Minibinder substitutions against Arabidopsis 2-ODD-C23.2

A loop phenylalanine flanked by aspartates stood out in this largely charged site on homoarginine-6-hydroxylase 2-ODD-C23.2 from Arabidopsis thaliana. Its partner was a helical minibinder of 114 residues. All structures, and all judgments of whether binding rose, fell or held, were computed rather than measured.

Target sequence: MVIYHRKVVFTYVRAKRFYHFLNIEMVTDFKSLLPVIDISPLLAKCDDFDMAEDAGVVEVVGKLDRACRDVGFFYVIGHGISDDLINKVKEMTHQFFELPYEEKLKIKITPTAGYRGYQRIGVNFTSGKQDMHEAIDCYREFKQGKHGDIGKVLEGPNQWPGNPQEYKDLMEKYIKLCTDLSRNILRGISLALGGSPYEFEGKMLRDPFWVMRIIGYPGVNQENVIGCGAHTDYGLLTLINQDDDKTALQVKNVDGDWIPAIPIPGSFICNIGDMLTILSNGVYQSTLHKVINNSPKYRVCVAFFYETNFEAEVEPLDIFKEKHPRKETSQVAKRVVYGQHLINKVLTTFANLVENS

Starting binder: DERVKRLIEEAEELLKDAEELIKNGDLEEAIKAAEWLLLEVKYLIFAARMLMEQGDLEAARRLLQLATELINLAQEIVDLALKLNPDSEEAKRLLEEVKKLIDRLEQLLEEIKN

Backbone model:
Amino acid sequence: MVIYHRKVVFTYVRAKRFYHFLNIEMVTDFKSLLPVIDISPLLAKCDDFDMAEDAGVVEVVGKLDRACRDVGFFYVIGHGISDDLINKVKEMTHQFFELPYEEKLKIKITPTAGYRGYQRIGVNFTSGKQDMHEAIDCYREFKQGKHGDIGKVLEGPNQWPGNPQEYKDLMEKYIKLCTDLSRNILRGISLALGGSPYEFEGKMLRDPFWVMRIIGYPGVNQENVIGCGAHTDYGLLTLINQDDDKTALQVKNVDGDWIPAIPIPGSFICNIGDMLTILSNGVYQSTLHKVINNSPKYRVCVAFFYETNFEAEVEPLDIFKEKHPRKETSQVAKRVVYGQHLINKVLTTFANLVENS
Amino acid sequence: DERVKRLIEEAEELLKDAEELIKNGDLEEAIKAAEWLLLEVKYLIFAARMLMEQGDLEAARRLLQLATELINLAQEIVDLALKLNPDSEEAKRLLEEVKKLIDRLEQLLEEIKN
């Protein structure tokens, strides 16, 4: 008995990092609640015609499939976006949110600004519960008239902070990199579902809309403050860039338990959304998640949402209906017009914001 | 099969749209359409390879012929863009992609002959 205790080192180092201390394998499994996926082999081959046959790609695709069938959340490393850029995005966001309230209001969200801009603490609600955060809402910009009467609501430029002065240029570079990264991850996910690499780059998907929420969570001196209530994401894929030193994001696993998404420096947290659930014919399920704040420190989270084309009429892709047939054949209401839904959400959110001001 | 038919329809629609953008003189939108033409070529090549593995060489040939039409139009757009703005980094990138796809198409068309 004692000899096993010593050999397992596990008891001794279980509180420690990483360790050789299991029987290590058991503690290692303990500490890794969400998968960590190095996608560098995928990125190295994602433009090659024979990428589907590459052994490195096959391995990454298998990990993506398991993560998306299981929890629908995973860390992404080997993504090629520099630590300096990732950190600068958070640092400049901290600088903006530290400004006096009157300075932040200069870019406040309004209808004439295309519903883009700053929202003060306490005006957002999720499932009827107040969210304790402030935010900047940004959307892909597009030419006047491109999306008809439906898109008119969102026409116009994003309202970027003028302080820090470099904020706009930094964020536009970051958005392009996140767009490219998301597209390449979706090629891996397309292969994981048994399609070609390009199934998420078809006519209604290859000119994606995007949304970005730049979120600040005030520090709290009490436990279990709701920073953002439980929800699923609407689009295809979300990339989360958050402060490294606080765990606040919680994810609901397949067993119904809330598990923490502990920050890993230099990684993105990546999760699937509702449109991917529909497009995959339900093989991958979008995942409930929430933000519960227990820290006295201010926390920044920059969430990038990769979406469909604005006019996309979203339904299960034929190839995935063929490869993953389902017996529940309710065709009612599985077809969603993305842009109409987005606009309805934008208008409802703003009406509630005005009402609760 | 129905999936092949839909791929053909989508490619033909994109070809028509791109031709219309060129005719209207909207070079910026035509360059974007060229990018989408090349993406569709990649899709057609992937589908053609699957058909070749299944032994349906006639369907594979149809897809590769359609891919050739798309890439020829994309090359035309890229060549025009470079004539009008030789410093366009987007057009230079697309030209390199066109060259790679032409090489791949020729390789596959030769495989079908044998």

Binder helix 2 lay along the target loop from Ser196 to Asp207, helix 1 reached target Asp318 and Ile319, and helix 4 rested on the phenylalanine, target Phe49. Each mutant was made from the incumbent, the best design so far, and all substitutions were in the binder.

1. R6N/K32Y/K42W replaced three basic residues. Arg6 had formed a salt bridge with target Asp318, Lys32 had sat near target Arg140 and Lys146, and Lys42 had lain against target Tyr198, close to Arg187. The predicted affinity trailed that of the starting design by a wide margin. No reliable pose emerged, so contacts could not explain the loss.

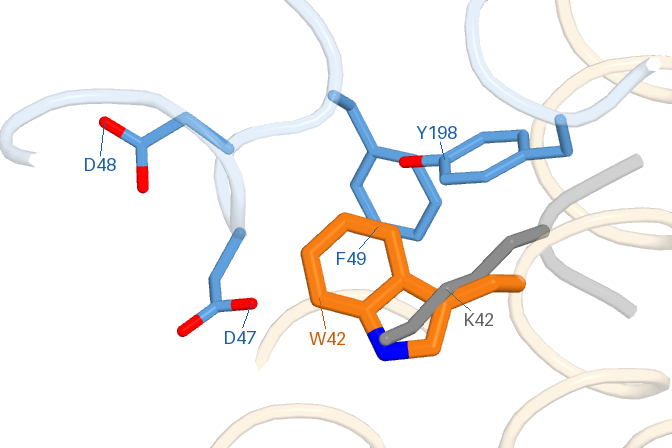
K42W with target Asp47, Asp48, Phe49 and Tyr198, showing the old side chain in gray, the new one in orange and target residues in blue. Only one of the repeated predictions is pictured each time, with dashes for its possible hydrogen bonds; the text counts only contacts that most of the models share.

2. R3W/L14N/F46N/R104S spanned the interface. Arg3 had contacted target Glu199 and Ile319, Leu14 target Arg206, Phe46 target Ser196 and Pro197, and Arg104 target Phe49. The set weakened predicted binding. The binder adopted another pose, with Trp3 on target Ile259 and Pro260, Asn14 hydrogen-bonded to the target backbone at Lys31, and Asn46 to that at Asp244 and Pro263. Changing so many contact residues probably unseated the original arrangement.

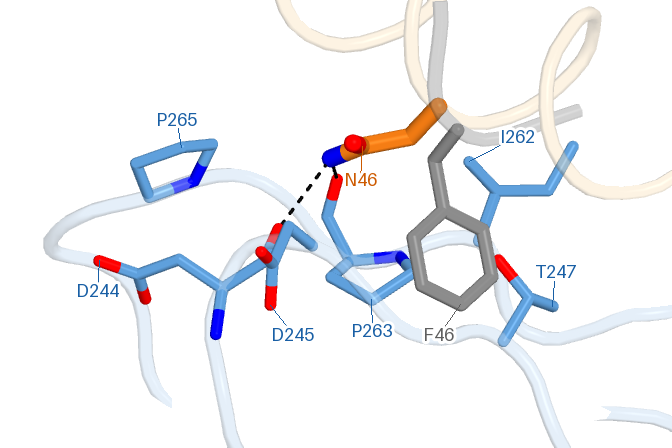
F46N near target Asp244, Asp245 and Pro263, with the old binder superimposed on the new pose.

3. E10F/D17E/E40M altered Glu10 and Asp17, which had no stable contacts, and Glu40, which grazed target Arg206. Once these were introduced, the modelled interaction weakened sharply. The binder could not be placed with confidence, leaving the cause unclear.

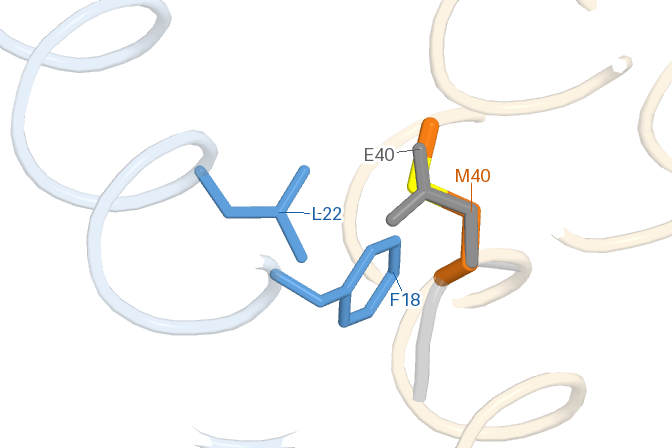
E40M near target Phe18 and Leu22, with the old binder superimposed on the new pose.

4. R3A/E10A/D17E/A47Y removed the arginine that contacted target Glu199 and Ile319 and changed three residues without lasting contacts. The computed verdict was strongly beneficial, and this mutant became the incumbent. Tyr47 lay against target Ser196 and hydrogen-bonded to its backbone and to target Glu199, while Glu17 formed a salt bridge with target Arg206. Binder Tyr43 and Phe46 gained packing along the same loop, and neither new alanine engaged the target. The tyrosine's hydroxyl and the glutamate's longer reach may have helped, but no substitution was tested alone.

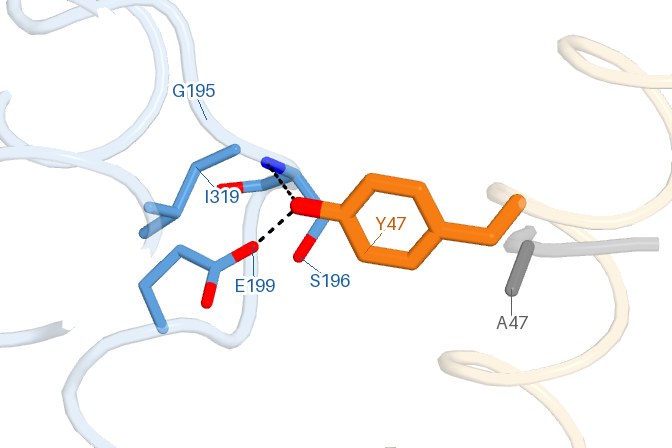
A47Y with target Gly195, Ser196, Glu199 and Ile319.

5. A3R/A10W/Y47L changed two noncontacting alanines and the tyrosine bonded to target Ser196 and Glu199. When introduced into the incumbent, it greatly impaired predicted binding. Arg3 leaned on target Ile319 and Trp10 on target Lys203, while Leu47 found no steady partner. Either the loss of a polar group at 47 or hydrophobic bulk at 10, beside charged target residues, could have been responsible.

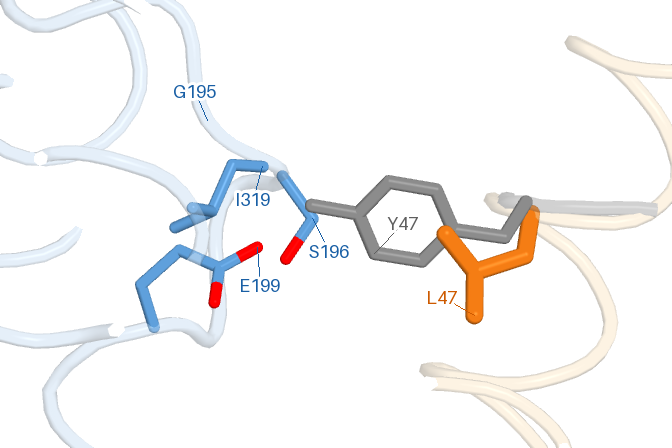
Y47L with target Gly195, Ser196, Glu199 and Ile319.

6. A3R/A10F/Y47L replaced the same alanines and hydrogen-bonding tyrosine, this time with phenylalanine at 10. It rendered the binder much less potent in the prediction. Phe10 met target Lys203 and Arg206, Arg3 met target Ile319, Leu47 again made no stable contact, and Phe46 lost target Gly195. The smaller ring at 10 brought no rescue, and both explanations stayed open.

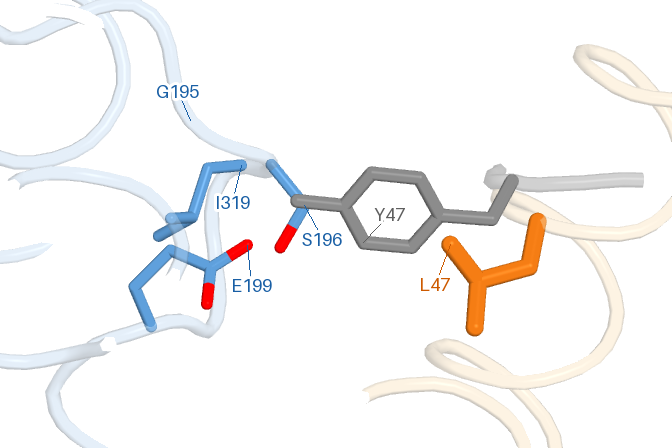
Y47L beside target Gly195, Ser196, Glu199 and Ile319.

7. A3R/I22L/A30L changed three residues that had no persistent target contact. The predicted affinity exceeded that of the incumbent, and all three were carried forward. Arg3 formed a salt bridge with target Glu322, and binder Asp26 gained one with target Lys143, although Phe46 lost target Gly195. The added charge pairing was a plausible cause, but Leu22 and Leu30, still off the interface, might have acted through the binder's own packing.

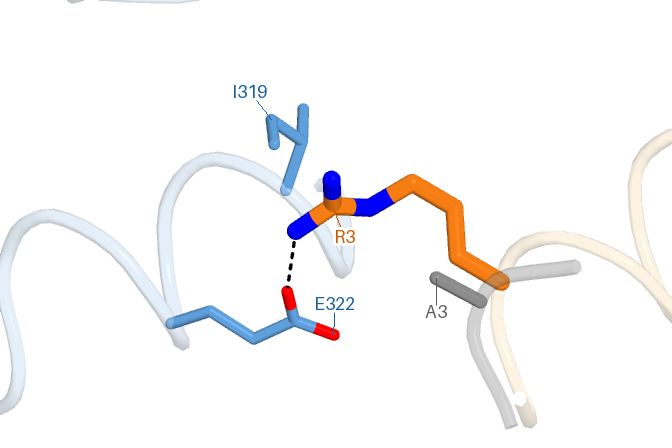
A3R with target Ile319 and Glu322.

8. W36E/Y47K/R104M changed three contact residues. Trp36 had covered target Arg206 and Asp207 and hydrogen-bonded to the Arg206 backbone, Tyr47 had engaged target Ser196 and Glu199, and Arg104 had rested on target Phe49. The combination severely weakened predicted binding. Lys47 paired with target Glu199 and Met104 stayed on Phe49, but Glu36 only brushed Arg206. Losing the broad indole surface was a likely cost, though not an isolated one.

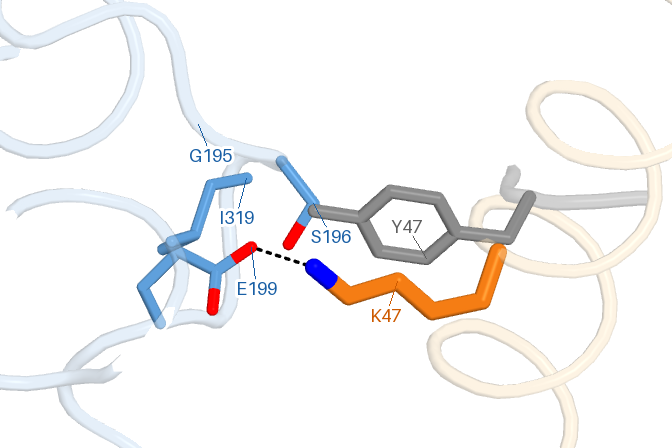
Y47K with target Gly195, Ser196, Glu199 and Ile319.

9. E29W/W36D replaced a glutamate that skimmed target Lys143 and the tryptophan on target Arg206 and Asp207. Once the pair was introduced, the computed interaction became far weaker. Trp29 remained marginal. Asp36 touched Arg206 but lacked the backbone hydrogen bond and the Asp207 contact, and binder Glu17 and Asp26 lost their salt bridges. As in mutant 8, an acid seemed a poor substitute for the indole, perhaps partly because target Asp207 was also negative.

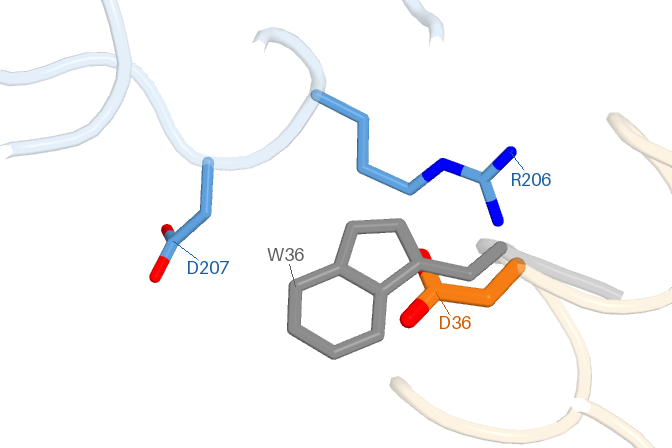
W36D with target Arg206 and Asp207.

10. A10L/L22I/Y47L altered two residues without target partners and the tyrosine at target Ser196 and Glu199. The mutant was computed to be strongly detrimental. Leu10 lay against target Lys203, Leu47 held no contact, binder Glu13 lost its packing on Lys203, and Glu17 lost its bridge to target Arg206. A hydrophobic residue at 10 may have disturbed these charged neighbours, but its effect again could not be separated from that of Leu47.

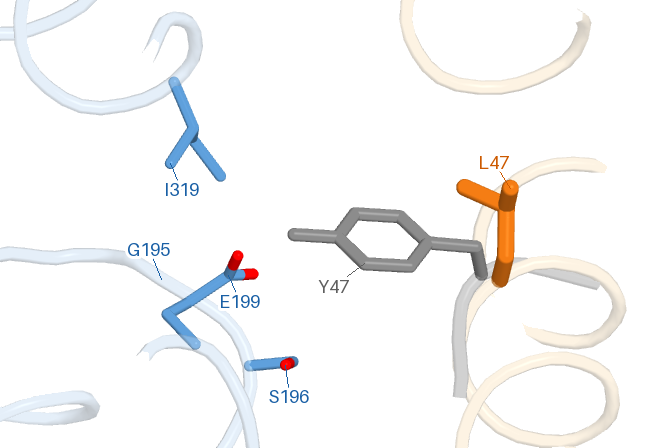
Y47L alongside target Gly195, Ser196, Glu199 and Ile319.

11. L22I/Y47E/L101A changed noncontacting Leu22, the same tyrosine at target Ser196 and Glu199, and Leu101, which by then only grazed target Phe49. When introduced, it slightly improved predicted binding, and the mutant became the incumbent. Binder Ala101 and Ile45 both settled against Phe49, and Arg3 moved from target Glu322 back to Glu199 and Ile319. Glu47 sat near target Glu199, an ordinarily repulsive pairing. Closer packing around Phe49, perhaps allowed by the small alanine, may have offset that.

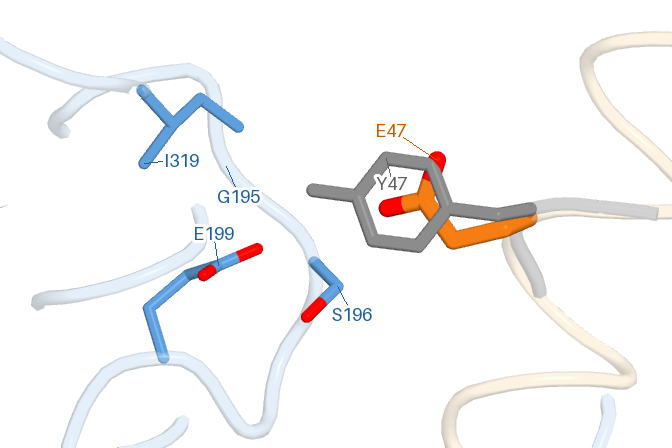
Y47E with target Gly195, Ser196, Glu199 and Ile319.

12. R104N replaced an arginine that both lay on target Phe49 and paired with target Asp50. This single substitution rendered the binder less potent in the model. Asn104 kept the Phe49 contact without the salt bridge, and binder Arg49 lost its bridges to target Asp50 and Glu53. New bridges from binder Glu29 and Lys32 did not compensate. This acidic patch appeared to favor a long, positive side chain.

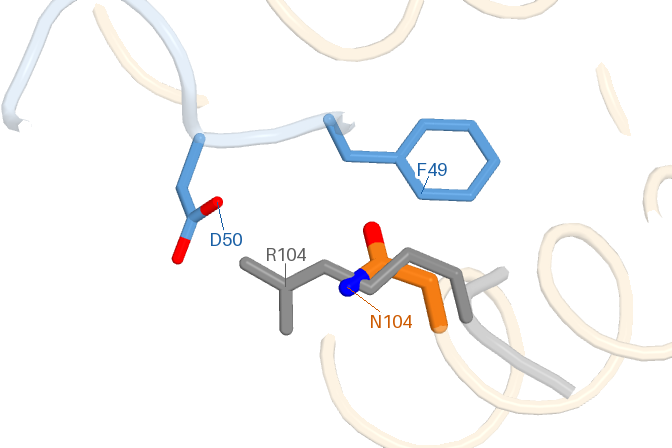
R104N with target Phe49 and Asp50.

13. A10R/L27Y/E47Y changed two noncontacting residues and the glutamate near target Glu199. The predicted affinity roughly equalled that of the incumbent, which was retained. Tyr47 regained its hydrogen bonds to target Ser196 and Glu199, Arg10 brushed target Glu201 and Gly202, and Tyr27 stayed clear. Binder Arg3 switched from target Glu199 and Ile319 to Glu322, so gains and losses may have cancelled. Length alone did not seem to rule out a residue at 10.

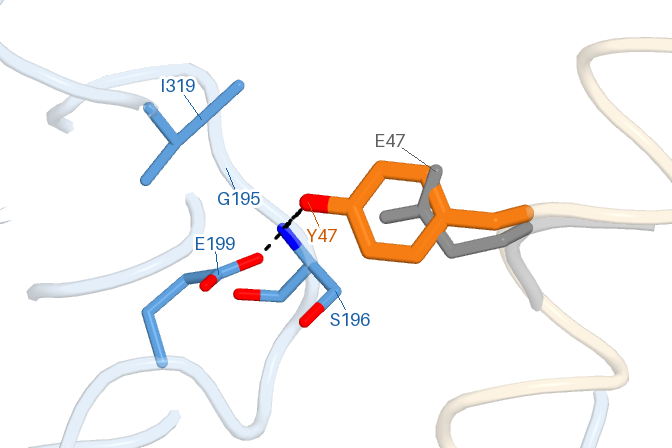
E47Y with target Gly195, Ser196, Glu199 and Ile319.

14. D1S replaced the binder's first residue, which had no lasting target contact. It had essentially no effect on predicted binding and was not kept. Ser1 was equally uninvolved, as expected of a terminus away from the site, although binder Glu29 and Lys32 picked up salt bridges with target Lys143 and Asp207, respectively.

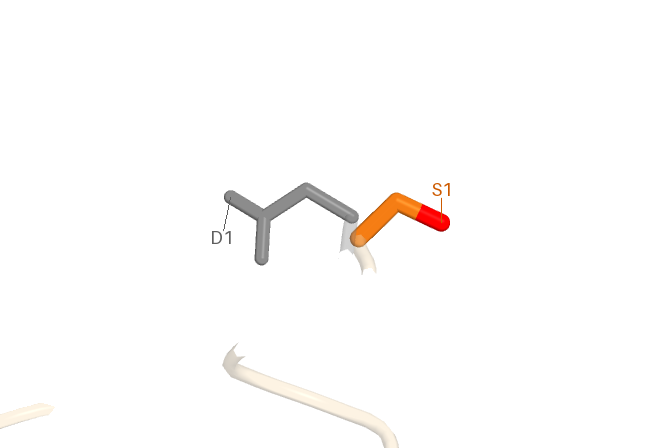
D1S, with no target residue near enough to be drawn.

The best design overall was mutant 11, which differed from the start by E10A/D17E/A30L/A47E/L101A. It was predicted to bind far better than the starting design, with a confidently modelled interface.

Final binder: DERVKRLIEAAEELLKEAEELIKNGDLEELIKAAEWLLLEVKYLIFEARMLMEQGDLEAARRLLQLATELINLAQEIVDLALKLNPDSEEAKRLLEEVKKAIDRLEQLLEEIKN

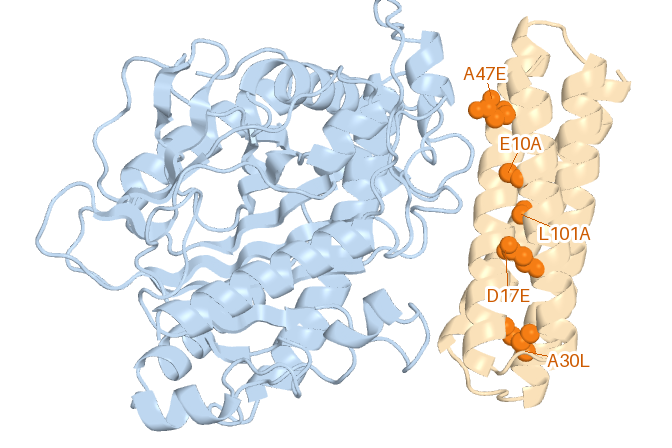
The final complex, with the target in pale blue, the binder in pale orange and side chains that differ from the start as orange spheres.

The predictions favored an aromatic and hydrophobic face on binder helix 2: Trp36 over target Arg206 and Asp207, Leu39 and Tyr43 on target Tyr198, and Phe46 on target Ser196 and Pro197. Of these, Leu39 and Tyr43 were never varied. Target Phe49 was met by binder Lys42, Ile45, a small residue at 101 and Arg104, the only interface residue whose value a single substitution established. Complementary charges surrounded this core, with binder arginines 3, 6, 49 and 104 facing target acids, and binder Glu13 and Asp26 facing target lysines.

Binder position 47 accommodated tyrosine or glutamate, and position 10 alanine or arginine. The predictions disfavored large hydrophobic residues at 10, leucine at 47 (only ever tried alongside them), acids in place of Trp36 (also tried only in combinations), and a short, neutral asparagine in place of Arg104.